Target, the iron-sulfur cluster insertion protein ErpA from Methanosarcinaceae: MVTITDAAVAALNDVLEEQNKKDHYLRVFIAGIGCSGPSFGLALEDKVNETDKTTEVGATKVIYDVELEKTVENLVIDYIDNEMGTGFVIEDPTAEPCGGGCAGCH

Starting binder, a nanobody: QVQLVESVGGLVQPGDSLRLSCAASGPGFRFYSMAWFRQVPGKEREFVSHISTRGITSYADSVEGRFTISRDSAKRTVYLQMNTLAPEDTAAYYCAAGLLLAGESTNPEDFDSWGQGTLVTVSS

A model of the two together, with the target as the first chain:
């Protein structure tokens, strides 16, 4: 089951209020396929399709295509503010990094 | 929603450089992904470059290594540095913004705010 940290919930509530989008959902989607597997994105949407699964984490409503359930089940949505950047991140703590012998992997 | 205004483009020679800027007004710039698209008359808009809210960049294959996207949160502005321009780069360039809190997109439908476009012409 996808999870969202308290920091990410707080930041999401800020964006929903600031952008006047309190009726929106947080969609998790596959943004691309990289050397270490899929990369994920987060977007705000006001519609839920019939193929979407909706889950609630506290007051936050998260949606994703049901076909992605196994792909997203271990994802953690976080919000960071450090030297590497400020913003939302999505990580699979169980994913392995791109292999060291993947020369020319791009 | 944010409003976007692109800088004036220009007419340049092959091999020249040109820098485009896109000023954003409205609340919440820090939550918007920004992108550049381009369009040649009679064709669909083509993805050029994307910069995420965290500053992570991506590029279309045709421009990678030549174009650089950047953002300045204090000035609420996105830039596209275009180097080694070729006649094939002639197009109307559009700045776009979307609430892609993480990740990237090359699909114009994922961006809900657009500039009016600015013409870049590279002489042949």
């Amino acid at each position: 089951m996808v999870t969202i940290t308290d920091a990410a919930v707080a930041a999401l509530n800020d964006v929903l209020e600031e952008q006047n989008k309190k009726d929106h959902y947080l969609r998790v989607f596959i943004a691309g396929i990289g050397c270490s597997g899929p990369s994920f994105g987060l977007a705000l949407e006001d519609k839920v399709n019939e193929t979407d699964k909706t889950t609630e984490v506290g007051a936050t409503k998260v949606i994703y295509d049901v076909e992605l359930e196994k792909t997203v089940e271990n994802l953690v949505i976080d919000y960071i503010d450090n030297e590497m950047g400020t913003g939302f991140v999505i990580e699979d703590p169980t994913a392995e990094p791109c292999g060291g012998g993947c020369a020319g992997c791009h | 929603q944010v409003q976007l205004v692109e800088s004036v483009g220009g007419l340049v020679q092959p091999g020249d450089s040109l820098r485009l800027s896109c000023a954003a007004s409205g609340p919440g710039f820090r939550f918007y992904s920004m992108a550049w698209f381009r369009q040649v008359p009679g064709k669909e808009r083509e993805f050029v470059s994307h910069i995420s809210t965290r500053g992570i960049t991506s590029y279309a294959d045709s421009v990678e290594g030549r174009f650089t996207i950047s953002r300045d949160s204090a000035k609420r502005t996105v830039y596209l540095q275009m180097n080694t321009l070729a006649p094939e780069d002639t197009a109307a360039y559009y700045c776009a913004a979307g609430l892609l809190l993480a990740g990237e997109s090359t699909n114009p439908e994922d961006f809900d705010s657009w500039g009016q476009g600015t013409l870049v012409t590279v002489s042949s």

Residues are numbered sequentially along each chain, not by an antibody convention. All structures and outcomes here were computed, and none was tested experimentally.

The site combined a helix with neighbouring strands. On the helix, binder Arg30 formed a salt bridge with target Glu18, binder Tyr32 hydrogen-bonded to target Gln19, and binder Phe31 lay against target Val15 and strand residue Phe88. Beside these CDR1 residues, binder positions 99 to 102 in CDR3 ran along the hydrophobic strands, making backbone hydrogen bonds with target Leu42.

## Trial 1

With Y32F+A102L+D112E, binding was expected to increase over the starting design. Binder Leu102 kept the backbone bond to target Leu42 and exchanged contact with Phe88 for Gly41, Val89 and Ile90, plausibly burying more hydrophobic surface. The longer binder Glu112 formed a salt bridge with target Lys21, while binder Phe32 still touched target Gln19 without the hydrogen bond. All three substitutions were carried forward, their separate contributions unresolved.

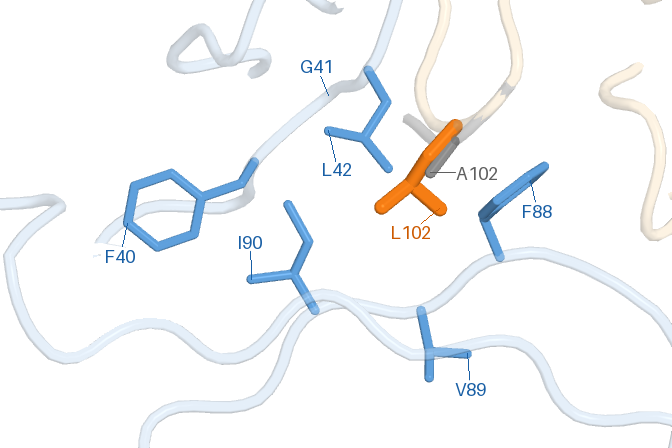
A102L beside target Leu42, Val89 and Ile90, with the old side chain gray, the new one orange and target residues blue. These views use one predicted model apiece and draw its polar contacts as dashes; the description keeps to bonds found in a majority of the models.

## Trial 2

Set against the best design so far, R54N+L100F+L102V showed inferior predicted binding. Binder Arg54 in CDR2 had rested on target Thr86 and Gly87, and binder Leu100 on target Phe29 and Ala43. The new contacts were uncertain, but the shorter valine may have fallen short of target Val89 and Ile90.

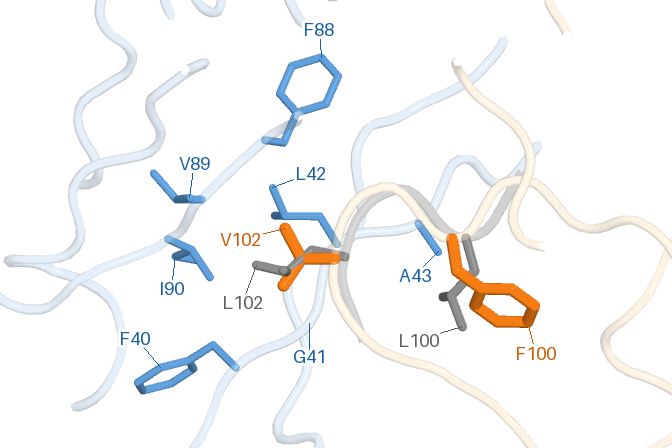
L102V and L100F near target Leu42, Ala43, Val89 and Ile90.

## Trial 3

With the best design so far as the baseline, R54L+L99F+L100E greatly lowered predicted affinity. Binder Leu99 had fitted among target Gln19, Lys21 and Leu44. No reliable arrangement emerged; a ring may have crowded that spot, and glutamate at binder position 100 probably suited the nonpolar target Phe29 poorly.

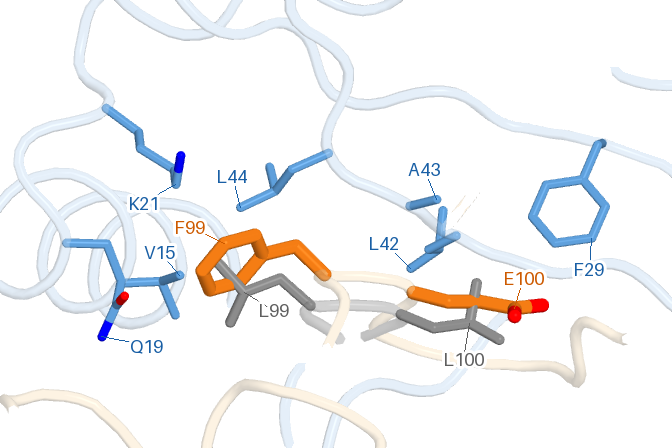
L99F and L100E near target Gln19, Lys21, Phe29 and Leu44.

## Trial 4

The L100G+L102V variant was predicted to bind far less tightly than the best design so far. Its placement was unresolved, but glycine left no side chain to cover target Phe29 and Ala43. It may also have loosened the loop beside the backbone bonds to target Leu42.

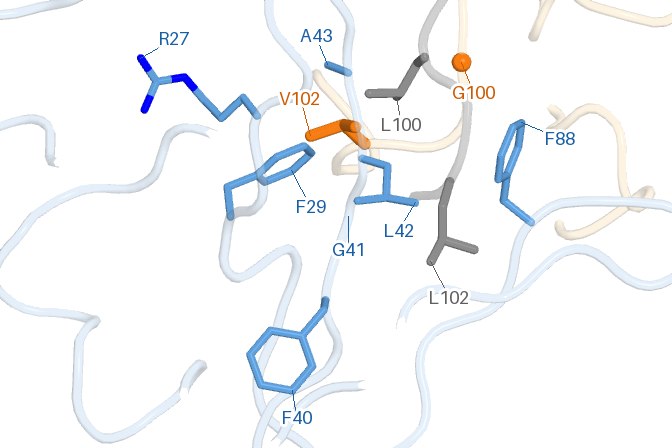
L102V and L100G laid onto the earlier design's pose, near target Phe29, Leu42 and Ala43.

## Trial 5

With L99E+L101F, binding was expected to fall far below that of the best design so far. Both binder leucines had touched target Leu44, and binder Leu101 also met target Leu42 and Phe88. The variant could not be placed reliably, but a charge and a rigid ring plausibly disturbed this hydrophobic cluster.

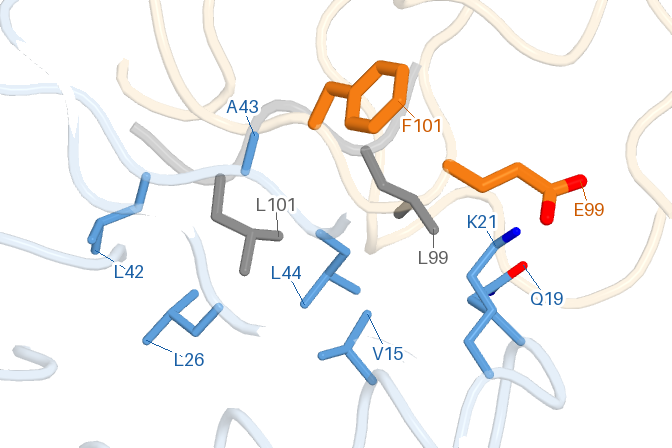
L101F and L99E superimposed on the earlier pose, near target Lys21, Leu42 and Leu44.

## Trial 6

Compared with the best design so far, F32L+R54K+L101G had far inferior predicted binding. The new interface was undefined. Glycine removed the side chain that had nestled among target Leu42, Leu44 and Phe88, a likely cost, though the binder also lost its aromatic ring beside target Gln19.

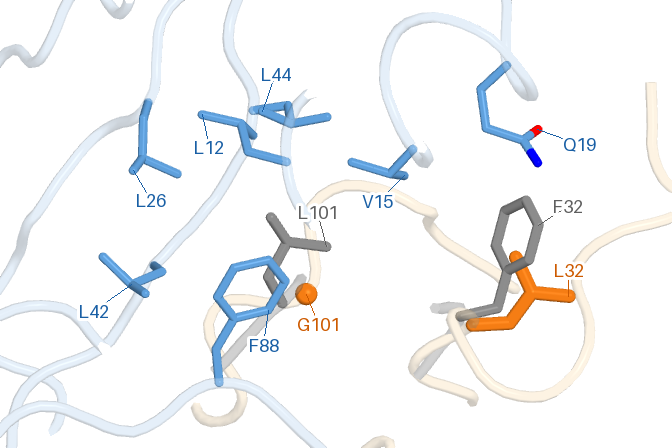
L101G and F32L laid onto the earlier pose, near target Gln19, Leu42, Leu44 and Phe88.

## Trial 7

Relative to the best design so far, L101Y+E112D lowered predicted affinity. The resulting geometry was uncertain. Tyrosine may have been too bulky and polar for the space by target Leu42 and Phe88, and aspartate at binder position 112 had only grazed target Lys21 in the starting design.

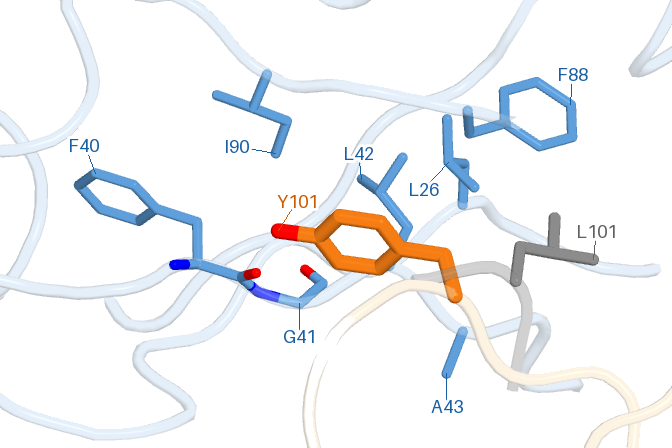
L101Y superimposed on the earlier pose, near target Leu26, Leu42 and Phe88.

## Trial 8

The R30Y+E104I complex was modelled as far weaker than that of the best design so far. Binder Glu104 in CDR3 had made no steady target contact, whereas binder Arg30 had paired with target Glu18. Losing that charge pair was the likelier cause, although no dependable structure showed it.

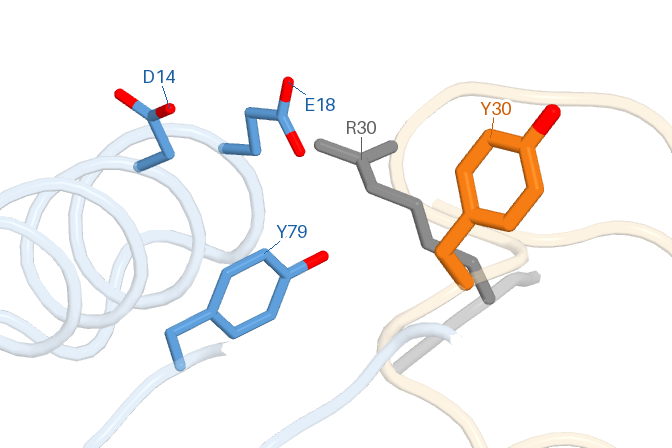
R30Y near target Asp14, Glu18 and Tyr79.

## Trial 9

With F31Y+L102N+E112D, binding was expected to decrease from the best design so far. Binder Phe31 had sat among target Asp14, Val15, Tyr79 and Phe88. The new contacts were unclear, but a hydroxyl there and an amide facing target Val89 and Ile90 were probably costly to bury.

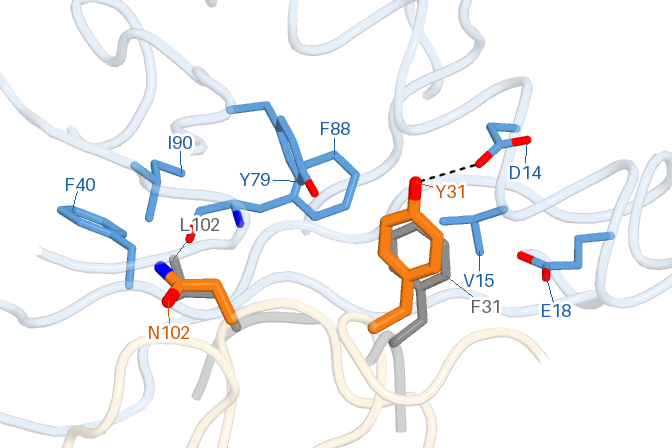
L102N and F31Y near target Val15, Tyr79, Phe88 and Ile90.

## Trial 10

Set against the best design so far, F31I+L100D+E104V was far inferior in computed binding. No convincing placement emerged. Isoleucine may have filled the space by target Tyr79 and Phe88 less well than a flat ring, while aspartate again put an acid where leucine had covered target Phe29.

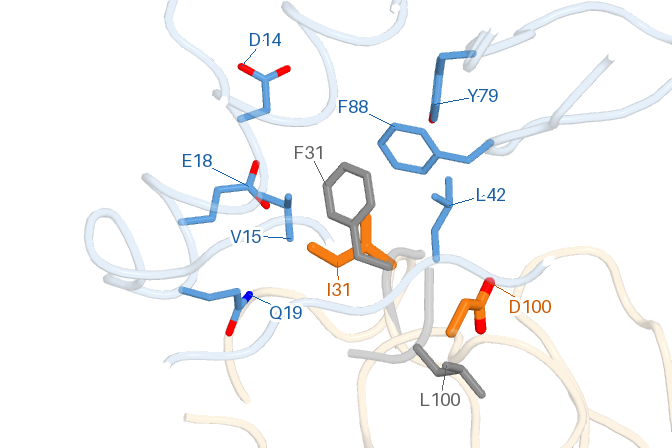
F31I and L100D laid onto the earlier pose, near target Val15, Leu42, Tyr79 and Phe88.

## Trial 11

Taking the best design so far as the baseline, G28A+F32Y+L102P sharply lowered predicted affinity. Binder Leu102 had paired its backbone with target Leu42. Proline lacks an amide hydrogen and restricts the chain, so it may have disrupted that pairing, although the variant's structure remained uncertain.

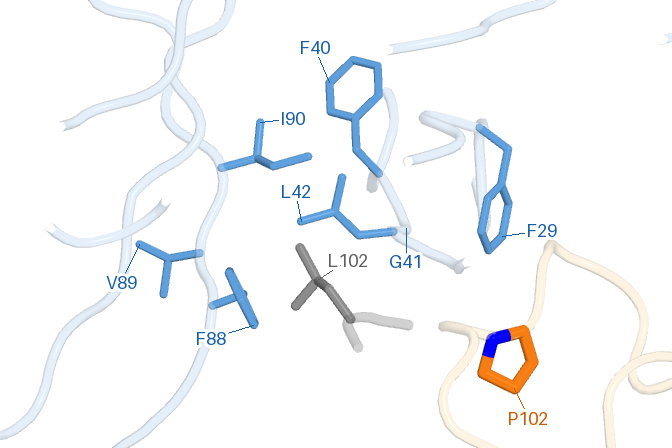
L102P superimposed on the earlier pose, near target Gly41, Leu42 and Ile90.

## Trial 12

The G28S+G55A variant was predicted to bind more tightly than the best design so far. Binder Gly28 in CDR1 had only brushed target Glu18 and Gln19; serine, with its small hydroxyl-bearing side chain, hydrogen-bonded to both. Binder Gln1 gained a backbone hydrogen bond to target Gln19, and binder Pro27 met target Glu18. Binder position 55 in CDR2 made no steady contact before or after, so the helix contacts offered a plausible but unproven explanation. Both substitutions were kept.

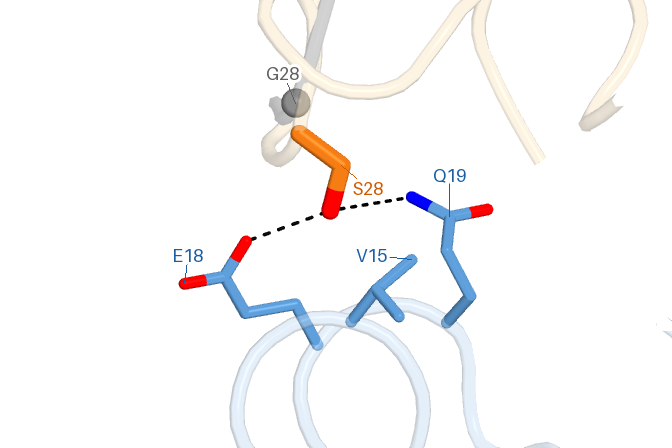
G28S near target Val15, Glu18 and Gln19.

## Trial 13

With M34F+S58H, binding was expected to increase over the best design so far, and both substitutions were carried forward. Neither binder position, in CDR1 and CDR2 respectively, touched the target steadily before or after, so the contacts did not explain the gain.

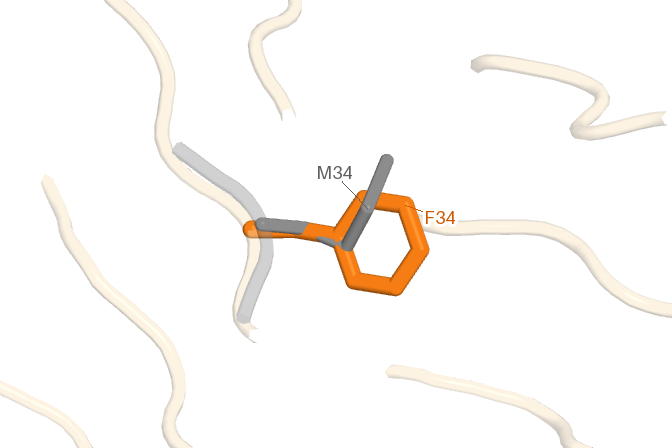
M34F, with no target residue close enough to be drawn.

## Trial 14

Compared with the best design so far, F32T+L101W showed far inferior predicted binding. Its binding geometry was unresolved. Tryptophan may have overfilled the space among target Leu42, Leu44 and Phe88, and threonine offered less surface than phenylalanine to lay against target Gln19.

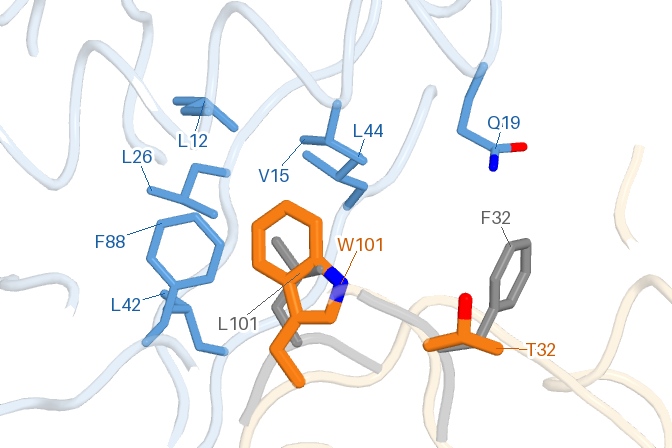
L101W and F32T near target Gln19, Leu42, Leu44 and Phe88.

## Trial 15

Relative to the best design so far, S28G+F31L+L101V greatly lowered predicted affinity. The binder gave up the serine bonded to target Glu18 and Gln19, and two side chains that had met target Phe88 became smaller. Looser packing was plausible, but the new contacts could not be assigned.

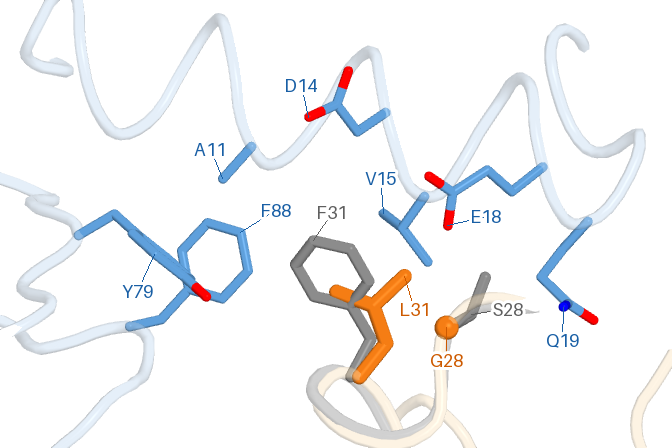
F31L and S28G laid onto the earlier pose, near target Val15, Glu18, Gln19 and Phe88.

## Trial 16

The R30E+L101V+L102F complex was modelled as far weaker than that of the best design so far. Binder Arg30 had by then paired with target Asp14, and glutamate would probably be repelled by that acidic helix face. Reshaping both residues bonded to target Leu42 may have added to the loss, though no reliable arrangement was found.

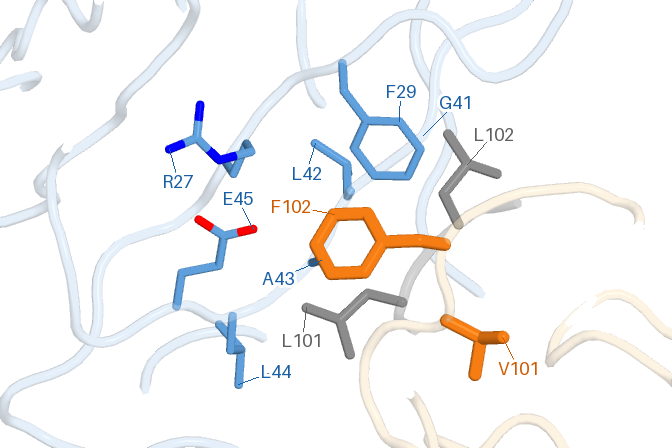
L102F and L101V superimposed on the earlier pose, near target Gly41, Leu42 and Leu44.

## Trial 17

With G98V+E104I+D110E, binding was expected to rise above the best design so far, and all three substitutions were kept. None of these CDR3 positions steadily touched the target before or after, and binder Glu112 lost its salt bridge to target Lys21, so the contacts left the gain unexplained. That E104I was tolerated here pointed further to R30Y as the liability in trial 8.

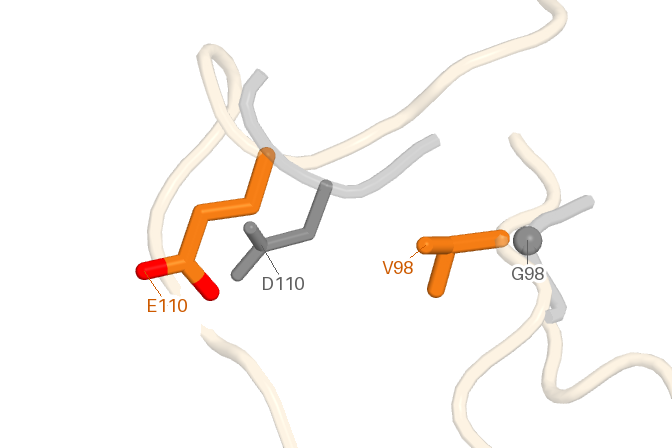
G98V and D110E, with no target residue close enough to be drawn.

## Trial 18

Set against the best design so far, P27Q+F31N+F32Q was far inferior in predicted binding. Binder Phe31 had touched target Ala11, Asp14, Val15, Tyr79 and Phe88; asparagine reached only Val15. The new glutamines merely skimmed the helix, the backbone hydrogen bonds to target Gln19 disappeared, and binder Arg30 parted from target Asp14. CDR3 regained contacts with target Lys21, Ala43 and Leu44, apparently too little to compensate.

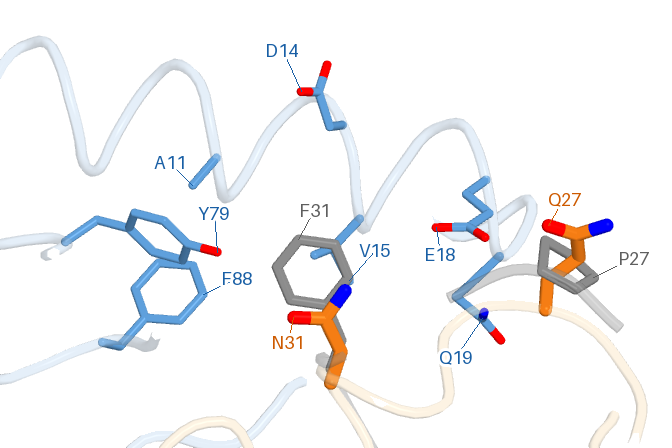
F31N and P27Q near target Val15, Glu18, Gln19, Tyr79 and Phe88.

## The resulting design

The overall best design came from trial 17 and was predicted to bind far better than the start. It carried G28S+Y32F+M34F+G55A+S58H+G98V+A102L+E104I+D110E+D112E.

Final sequence: QVQLVESVGGLVQPGDSLRLSCAASGPSFRFFSFAWFRQVPGKEREFVSHISTRAITHYADSVEGRFTISRDSAKRTVYLQMNTLAPEDTAAYYCAAVLLLLGISTNPEEFESWGQGTLVTVSS

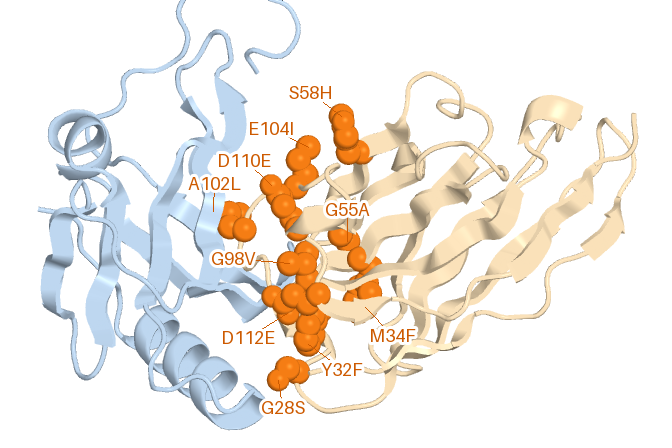
The whole final complex, with the target pale blue, the binder pale orange and side chains that differ from the start as orange spheres.

On the strands, the predictions favored leucines at binder positions 99 to 102. Binder Leu99 lay against target Gln19 and Lys21, and binder Leu100 covered target Phe29. Binder Leu101 and Leu102 paired their backbones with target Leu42, their side chains reaching target Leu44, Phe88, Val89 and Ile90.

On the helix, they favored a small hydrogen-bonding serine at binder position 28, a positive arginine at 30 facing target Asp14 and Glu18, and phenylalanines at 31 and 32. Substitutions without steady target contact also brought predicted gains, and the salt bridge to target Lys21 appeared dispensable.

The predictions disfavored variants with acids at binder positions 30, 99 or 100, larger or smaller side chains at 101, valine, asparagine, proline or phenylalanine at 102, or any of the tried replacements for Phe31. Because substitutions always came in groups, each single-position preference remained an inference.